# Side-chain variants of a minibinder against a bacterial DUF4178 protein

The starting design is a 94-residue minibinder that lays its first helix across strands and loops of the target, a bacterial DUF4178 domain-containing protein.

Target sequence: MNVEEFRKNIKIDSRIIADNREFAVEEIIKFRLDDGSFYMKCFLSDGFVLADDLGSNSFVLVREVDNNIQQPFPETLEYDGKQFNFLFDAHAVAEEVQGREIFKKGEGEKYWDYESEDGSYLSLGINDGSDERQDFYGKMIKDVEIL

Starting design: GEEEELIINASLKRHVKFNLRRVESAAKKLREVIAAGEPDGEAEIQGLRAYIRETLAESQEVIDDIRARGFTDDAADLQAKLEAKEREVAPLLN

Near the beginning of helix 1, binder Ile7 rests on target Ser37 and Phe38, and binder Arg14 forms a salt bridge with target Asp35. Binder Ser11 and His15 meet the target loop running from Leu54 to Ser56. Further along, binder Phe18, Arg21, Arg22 and Ser25 cover the target strand from Asn85 to Phe88, with the two arginines pairing with target Glu75 and Glu115, respectively.

All structures are predicted, and each outcome comes from comparing computed interfaces, not from measurement. Every design is built from and judged against the baseline, the best design up to that point.

## Along helix 1 and its margins

The first design changes alanine 10 to tyrosine and histidine 15 to threonine. Ala10 only grazes target Asp35 and Ser37, whereas His15 lies against target Gly55 and Ser56. The result is a poorer predicted binder, with no reliable placement on the target. Tyrosine may crowd the interface, or threonine may cover the loop less well than a ring does, but the two effects cannot be separated.

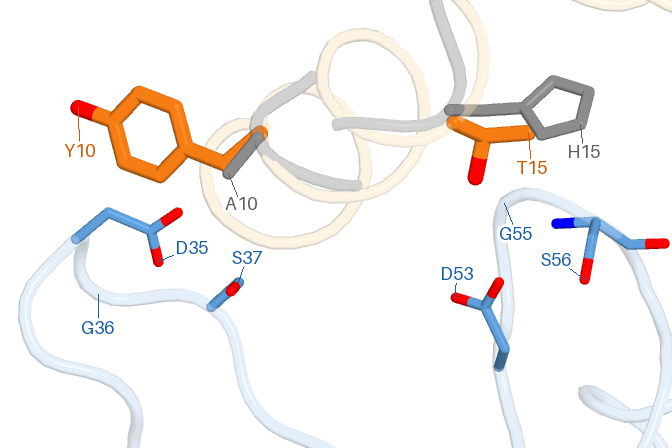
Binder histidine 15 to threonine and alanine 10 to tyrosine, with old side chains in gray, new ones in orange, and target residues including Asp35, Ser37, Gly55 and Ser56 in blue. These views use one predicted model apiece and draw its polar contacts as dashes; the text counts only contacts that most of the models share.

Changing lysine 29 to asparagine alters a helix 1 residue that has no consistent contact with the target. This design is also a poorer predicted binder, and its position on the target is uncertain. The contacts do not explain the loss.

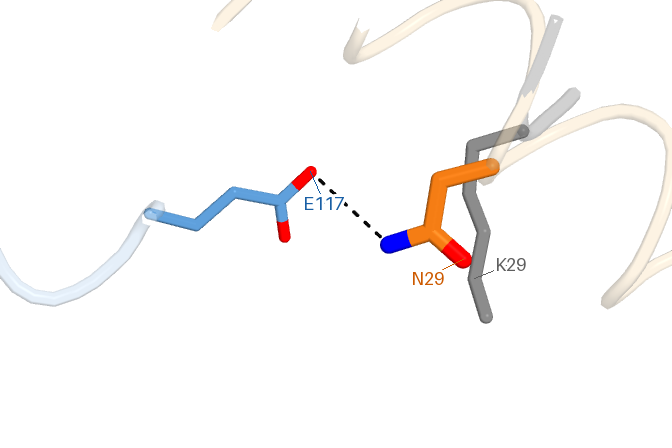
Binder lysine 29 to asparagine, shown with target Glu117.

The next design combines isoleucine 7 to methionine with arginine 21 to serine. Ile7 sits on target Ser37 and Phe38, while Arg21 pairs with target Glu75 and leans on target Phe86 and Leu87. Together the changes give a poorer predicted binder, for which no dependable arrangement emerges. Serine has neither the charge nor the reach for the salt bridge, a plausible cost, although methionine may contribute.

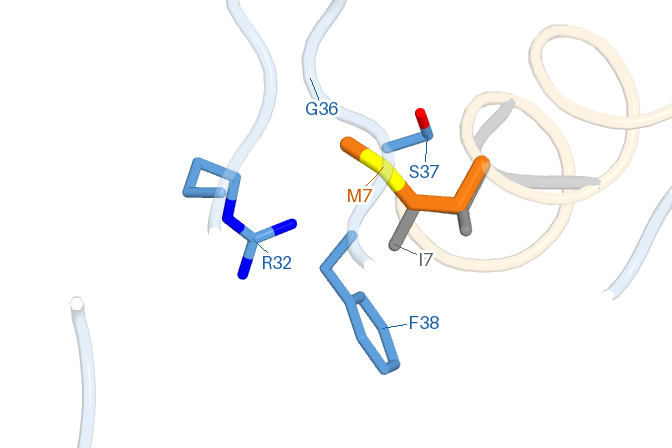
Binder isoleucine 7 to methionine near target Ser37 and Phe38, with the variant superimposed on the baseline.

Glutamate 4 to lysine and serine 25 to aspartate alter opposite ends of the contact surface. Binder Glu4 lies near a like charge, the target's own Glu4, and Ser25 touches target Asn85. The design is a poorer predicted binder, and its contacts cannot be assigned with confidence. Lysine might be expected to relieve repulsion, but any such benefit may be outweighed by placing a charged aspartate against the target strand.

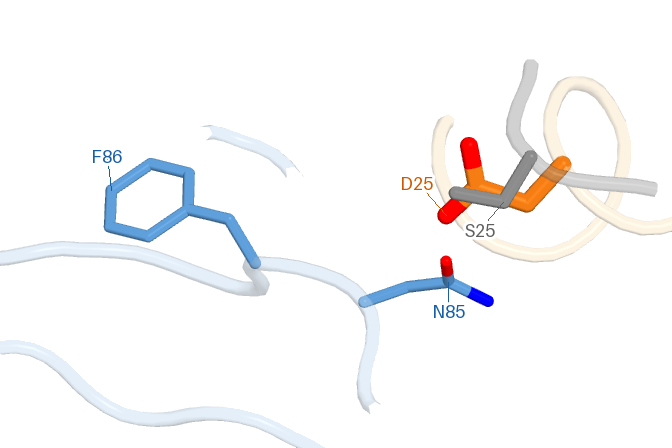
Binder serine 25 to aspartate beside target Asn85 and Phe86.

Isoleucine 7 to arginine replaces the hydrophobic side chain lying over target Ser37 and Phe38. This single change makes a poorer predicted binder that does not settle convincingly on the target. A long, charged group probably suits the phenylalanine surface less well than a compact aliphatic one. The starting design remains the baseline.

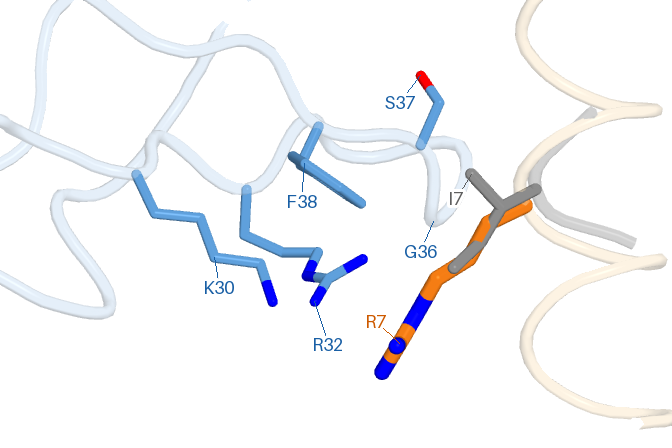
Binder isoleucine 7 to arginine among target Lys30, Arg32, Ser37 and Phe38.

Another design joins isoleucine 8 to leucine with serine 25 to asparagine. Ile8 makes only marginal contact with target Leu54, and Ser25 rests on target Asn85. The pair yields a better predicted binder and is carried forward. Leu8 now packs against Leu54, while Asn25 keeps the Asn85 contact and adds a hydrogen bond to the backbone of target Phe86. Leucine branches further from the main chain, and a neutral amide is a natural partner for exposed strand backbone, so either change could account for the gain.

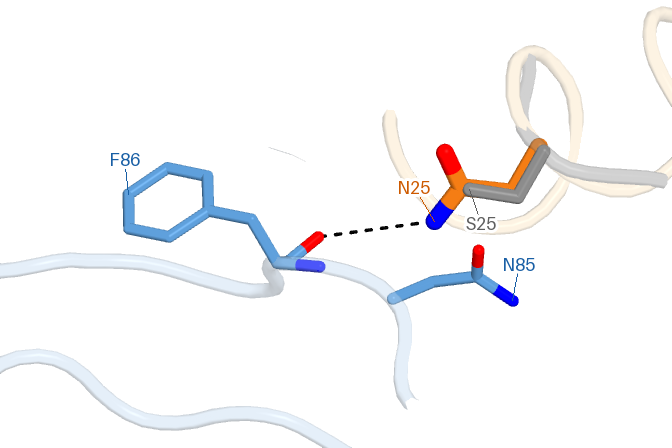
Binder serine 25 to asparagine beside target Asn85 and Phe86.

## The middle of helix 1 and the helix 2 flank

Serine 11 to tryptophan and arginine 21 to phenylalanine introduce two aromatic side chains. In the baseline, Ser11 touches target Leu54, and Arg21 lies along target Phe86 and Leu87 while pairing with target Glu75. This is a far poorer predicted binder, without a trustworthy bound position. Tryptophan may be too large for the space beside the loop, and phenylalanine cannot form the salt bridge; their shares of the loss are unknown.

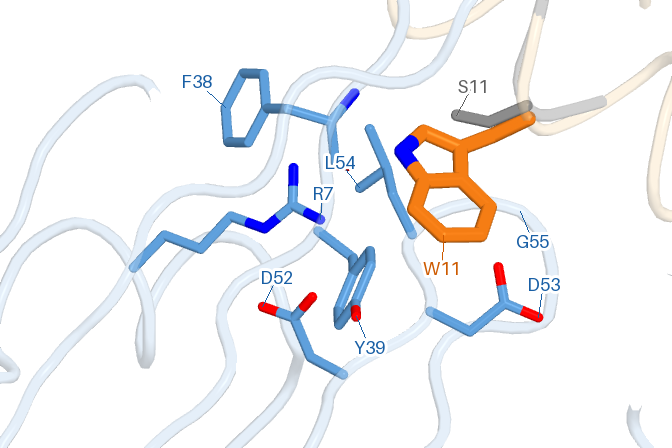
Binder serine 11 to tryptophan near target Phe38, Tyr39 and Leu54, with the variant superimposed on the baseline.

On helix 2, glutamate 44 to histidine changes a residue with no persistent target partner. A far better predicted binder results, and it becomes the baseline. His44 packs against target Glu117 and forms a hydrogen bond with it. The likely explanation is that a carboxylate, which Glu117 would repel, gives way to a hydrogen-bond donor, extending the interface to a second helix.

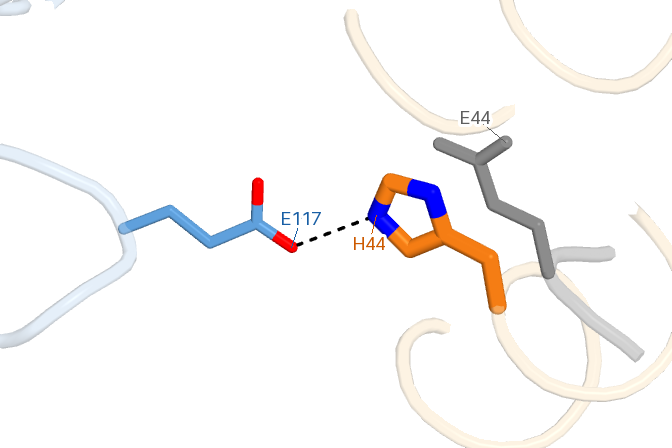
Binder glutamate 44 to histidine opposite target Glu117.

Serine 11 to alanine and histidine 15 to tyrosine both face the central target loop. Ser11 contacts target Leu54, and His15 covers target Gly55 and Ser56, with a hydrogen bond to the Gly55 backbone in this baseline. The design is a better predicted binder, so both changes are kept. Ala11 and Tyr15 pack against the same residues, although the hydrogen bond disappears. A broader ring may lie well over the backbone that glycine leaves exposed, and alanine generally favors helices, but this comparison alone credits neither.

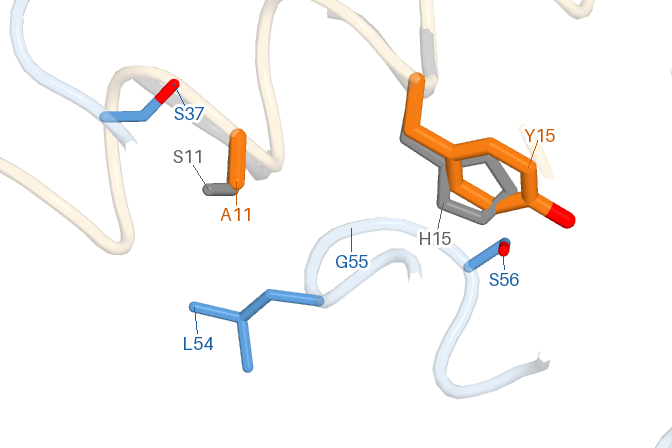
Binder histidine 15 to tyrosine and serine 11 to alanine along target Leu54, Gly55 and Ser56.

Arginine 22 to serine shortens a side chain that touches target Leu87 and forms a salt bridge with target Glu115. The variant is a poorer predicted binder and is set aside. Ser22 makes no lasting contact, and the binder adopts a different pose, suggesting that the arginine's length and charge help to position the helix.

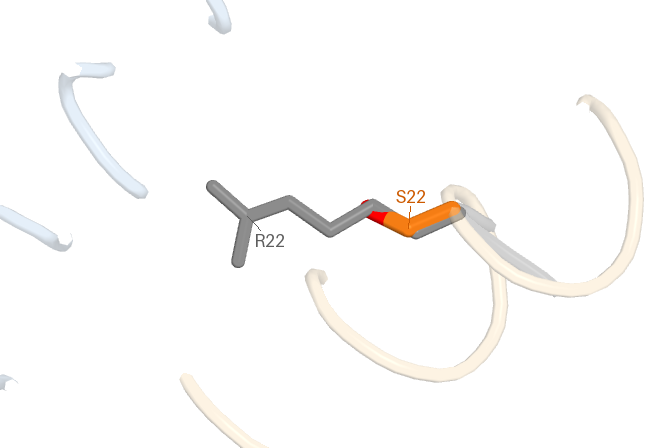
Binder arginine 22 to serine, with the baseline binder superimposed on the variant.

Alanine 11 to glutamine is next paired with histidine 44 to asparagine. Ala11 sits against target Leu54, and His44 is hydrogen-bonded to target Glu117. The combination is a far poorer predicted binder whose placement is unresolved. Glutamine could crowd the loop, the shorter asparagine could fail to engage Glu117, or both could occur.

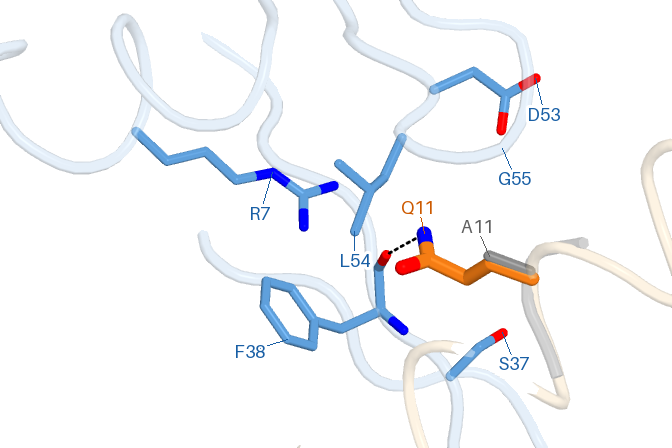
Binder alanine 11 to glutamine near target Ser37, Phe38 and Leu54.

## Target Phe38 and the Leu54 loop

Isoleucine 7 to valine trims one carbon from the side chain resting on target Ser37 and Phe38. As a predicted binder, the design is about equal to the baseline, which keeps Ile7. Valine touches the same two residues, so a smaller branched hydrophobic group appears sufficient here.

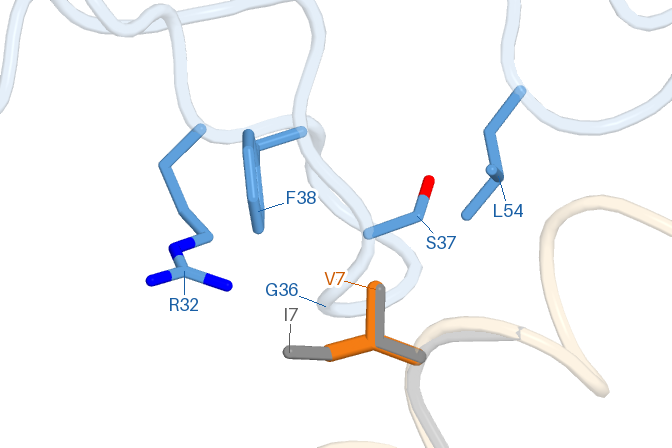
Binder isoleucine 7 to valine over target Ser37 and Phe38.

Alanine 11 to tyrosine puts an aromatic ring where a methyl group meets target Leu54. This gives a far poorer predicted binder. Tyr11 itself touches target Ser37, Phe38 and Leu54, and forms hydrogen bonds with target Arg7 and the Phe38 backbone. Elsewhere, however, binder Ile7, Leu8 and Arg22 lose their packing against target Phe38, Leu54 and Leu87, respectively. The ring seems to act as a wedge, gaining local contacts at the expense of the fit along the helix.

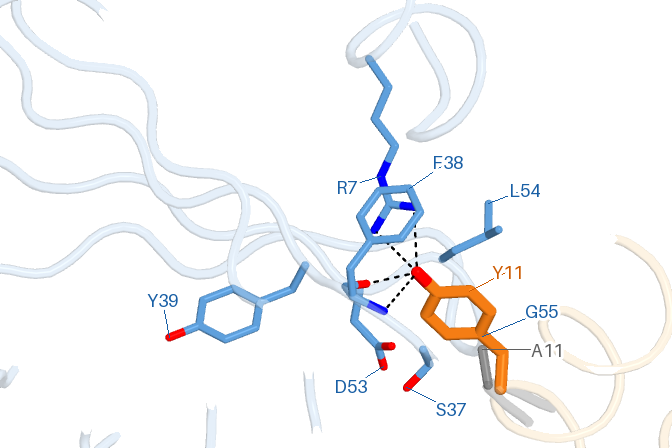
Binder alanine 11 to tyrosine among target Arg7, Ser37, Phe38 and Leu54.

Tyrosine 15 to glutamine exchanges the ring over target Gly55 and Ser56 for a flexible amide. The outcome is a far poorer predicted binder, and Tyr15 stays. Gln15 still contacts both residues and adds a hydrogen bond to the Ser56 backbone, but binder Ala11 no longer packs against target Leu54. A flat ring probably seats this stretch of helix in a way that the hydrogen bond cannot replace.

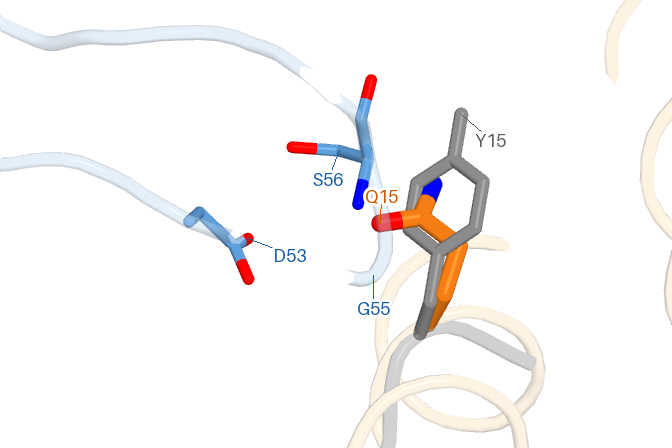
Binder tyrosine 15 to glutamine beside target Asp53, Gly55 and Ser56.

## The target's Leu87 strand and the neighboring loop

Arginine 21 to lysine changes the basic residue that pairs with target Glu75 and lies on target Phe86 and Leu87. The design is a better predicted binder and becomes the baseline. Lys21 preserves both the salt bridge and the packing, consistent with a site suited to a positive charge on an aliphatic stem. Why lysine is preferred is not evident from the contacts.

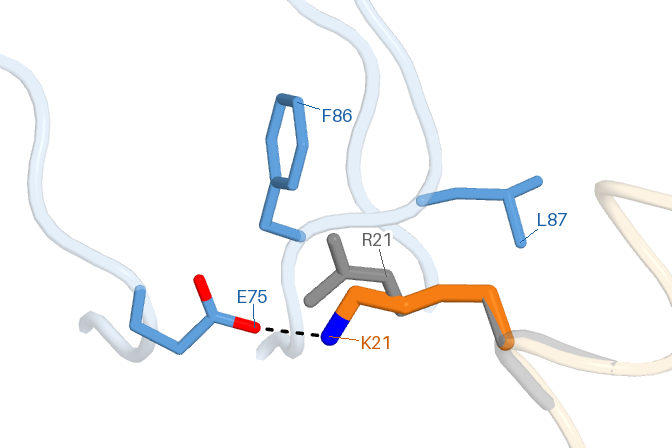
Binder arginine 21 to lysine with target Glu75, Phe86 and Leu87.

Phenylalanine 18 to valine reduces the side chain facing target Leu87 and Phe88. It too produces a better predicted binder, and the change is retained. Val18 meets the same two residues. A compact hydrophobic group may fit this patch more easily, though the unchanged partners leave the reason open.

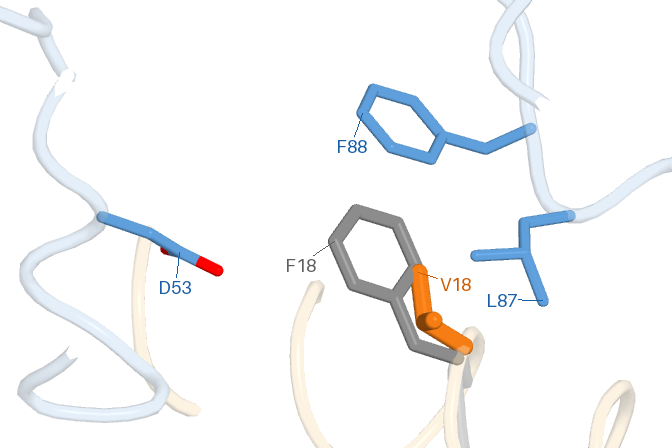
Binder phenylalanine 18 to valine against target Leu87 and Phe88.

Alanine 11 to serine restores the starting residue at the contact with target Leu54. The design is neither an appreciably better nor a poorer predicted binder, and the baseline keeps alanine. Ser11 maintains the contact, so small size seems to matter more than polarity. This also suggests that Tyr15 supplies most of the earlier joint gain at positions 11 and 15, although the surrounding sequence now differs.

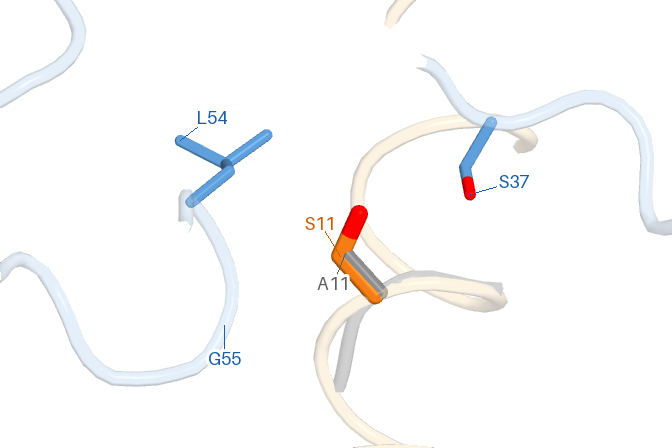
Binder alanine 11 to serine near target Ser37, Leu54 and Gly55.

## The interface as a whole

The best design of the series carries Leu8, Ala11, Tyr15, Val18, Lys21, Asn25 and His44 in place of the starting residues. It is a far better predicted binder than the starting design, and its interface is modelled with confidence.

Final design: GEEEELILNAALKRYVKVNLKRVENAAKKLREVIAAGEPDGEAHIQGLRAYIRETLAESQEVIDDIRARGFTDDAADLQAKLEAKEREVAPLLN

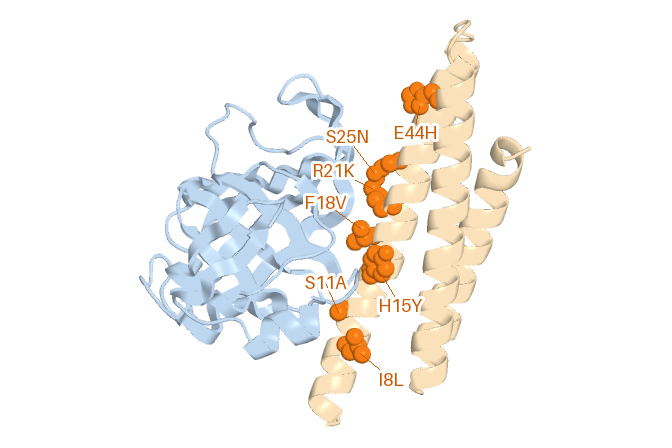
The final complex, with the target in pale blue, the binder in pale orange, and side chains that differ from the starting design as orange spheres.

The predictions favor a helix with modestly sized hydrophobic side chains: isoleucine or valine at binder position 7 over target Phe38, and valine at 18 against target Leu87 and Phe88. Facing the target's Leu54 loop, they favor alanine or serine at 11 and an aromatic ring, preferably tyrosine, at 15. Leucine at 8 and asparagine at 25 are supported only as a pair.

Around this packing, the preferred designs complement the target's acidic residues. Binder Lys21 pairs with target Glu75, binder Arg22 pairs with target Glu115, and binder His44 forms a hydrogen bond with target Glu117, the last bringing a large predicted gain over glutamate. Binder Arg14 retains its salt bridge to target Asp35, though its contribution is untested.

The predictions disfavor bulk at binder position 11, arginine at 7, glutamine at 15, serine at 22 and, for unclear reasons, asparagine at 29. They favor side chains that keep the whole helix seated over those that add a local hydrogen bond while disturbing packing elsewhere.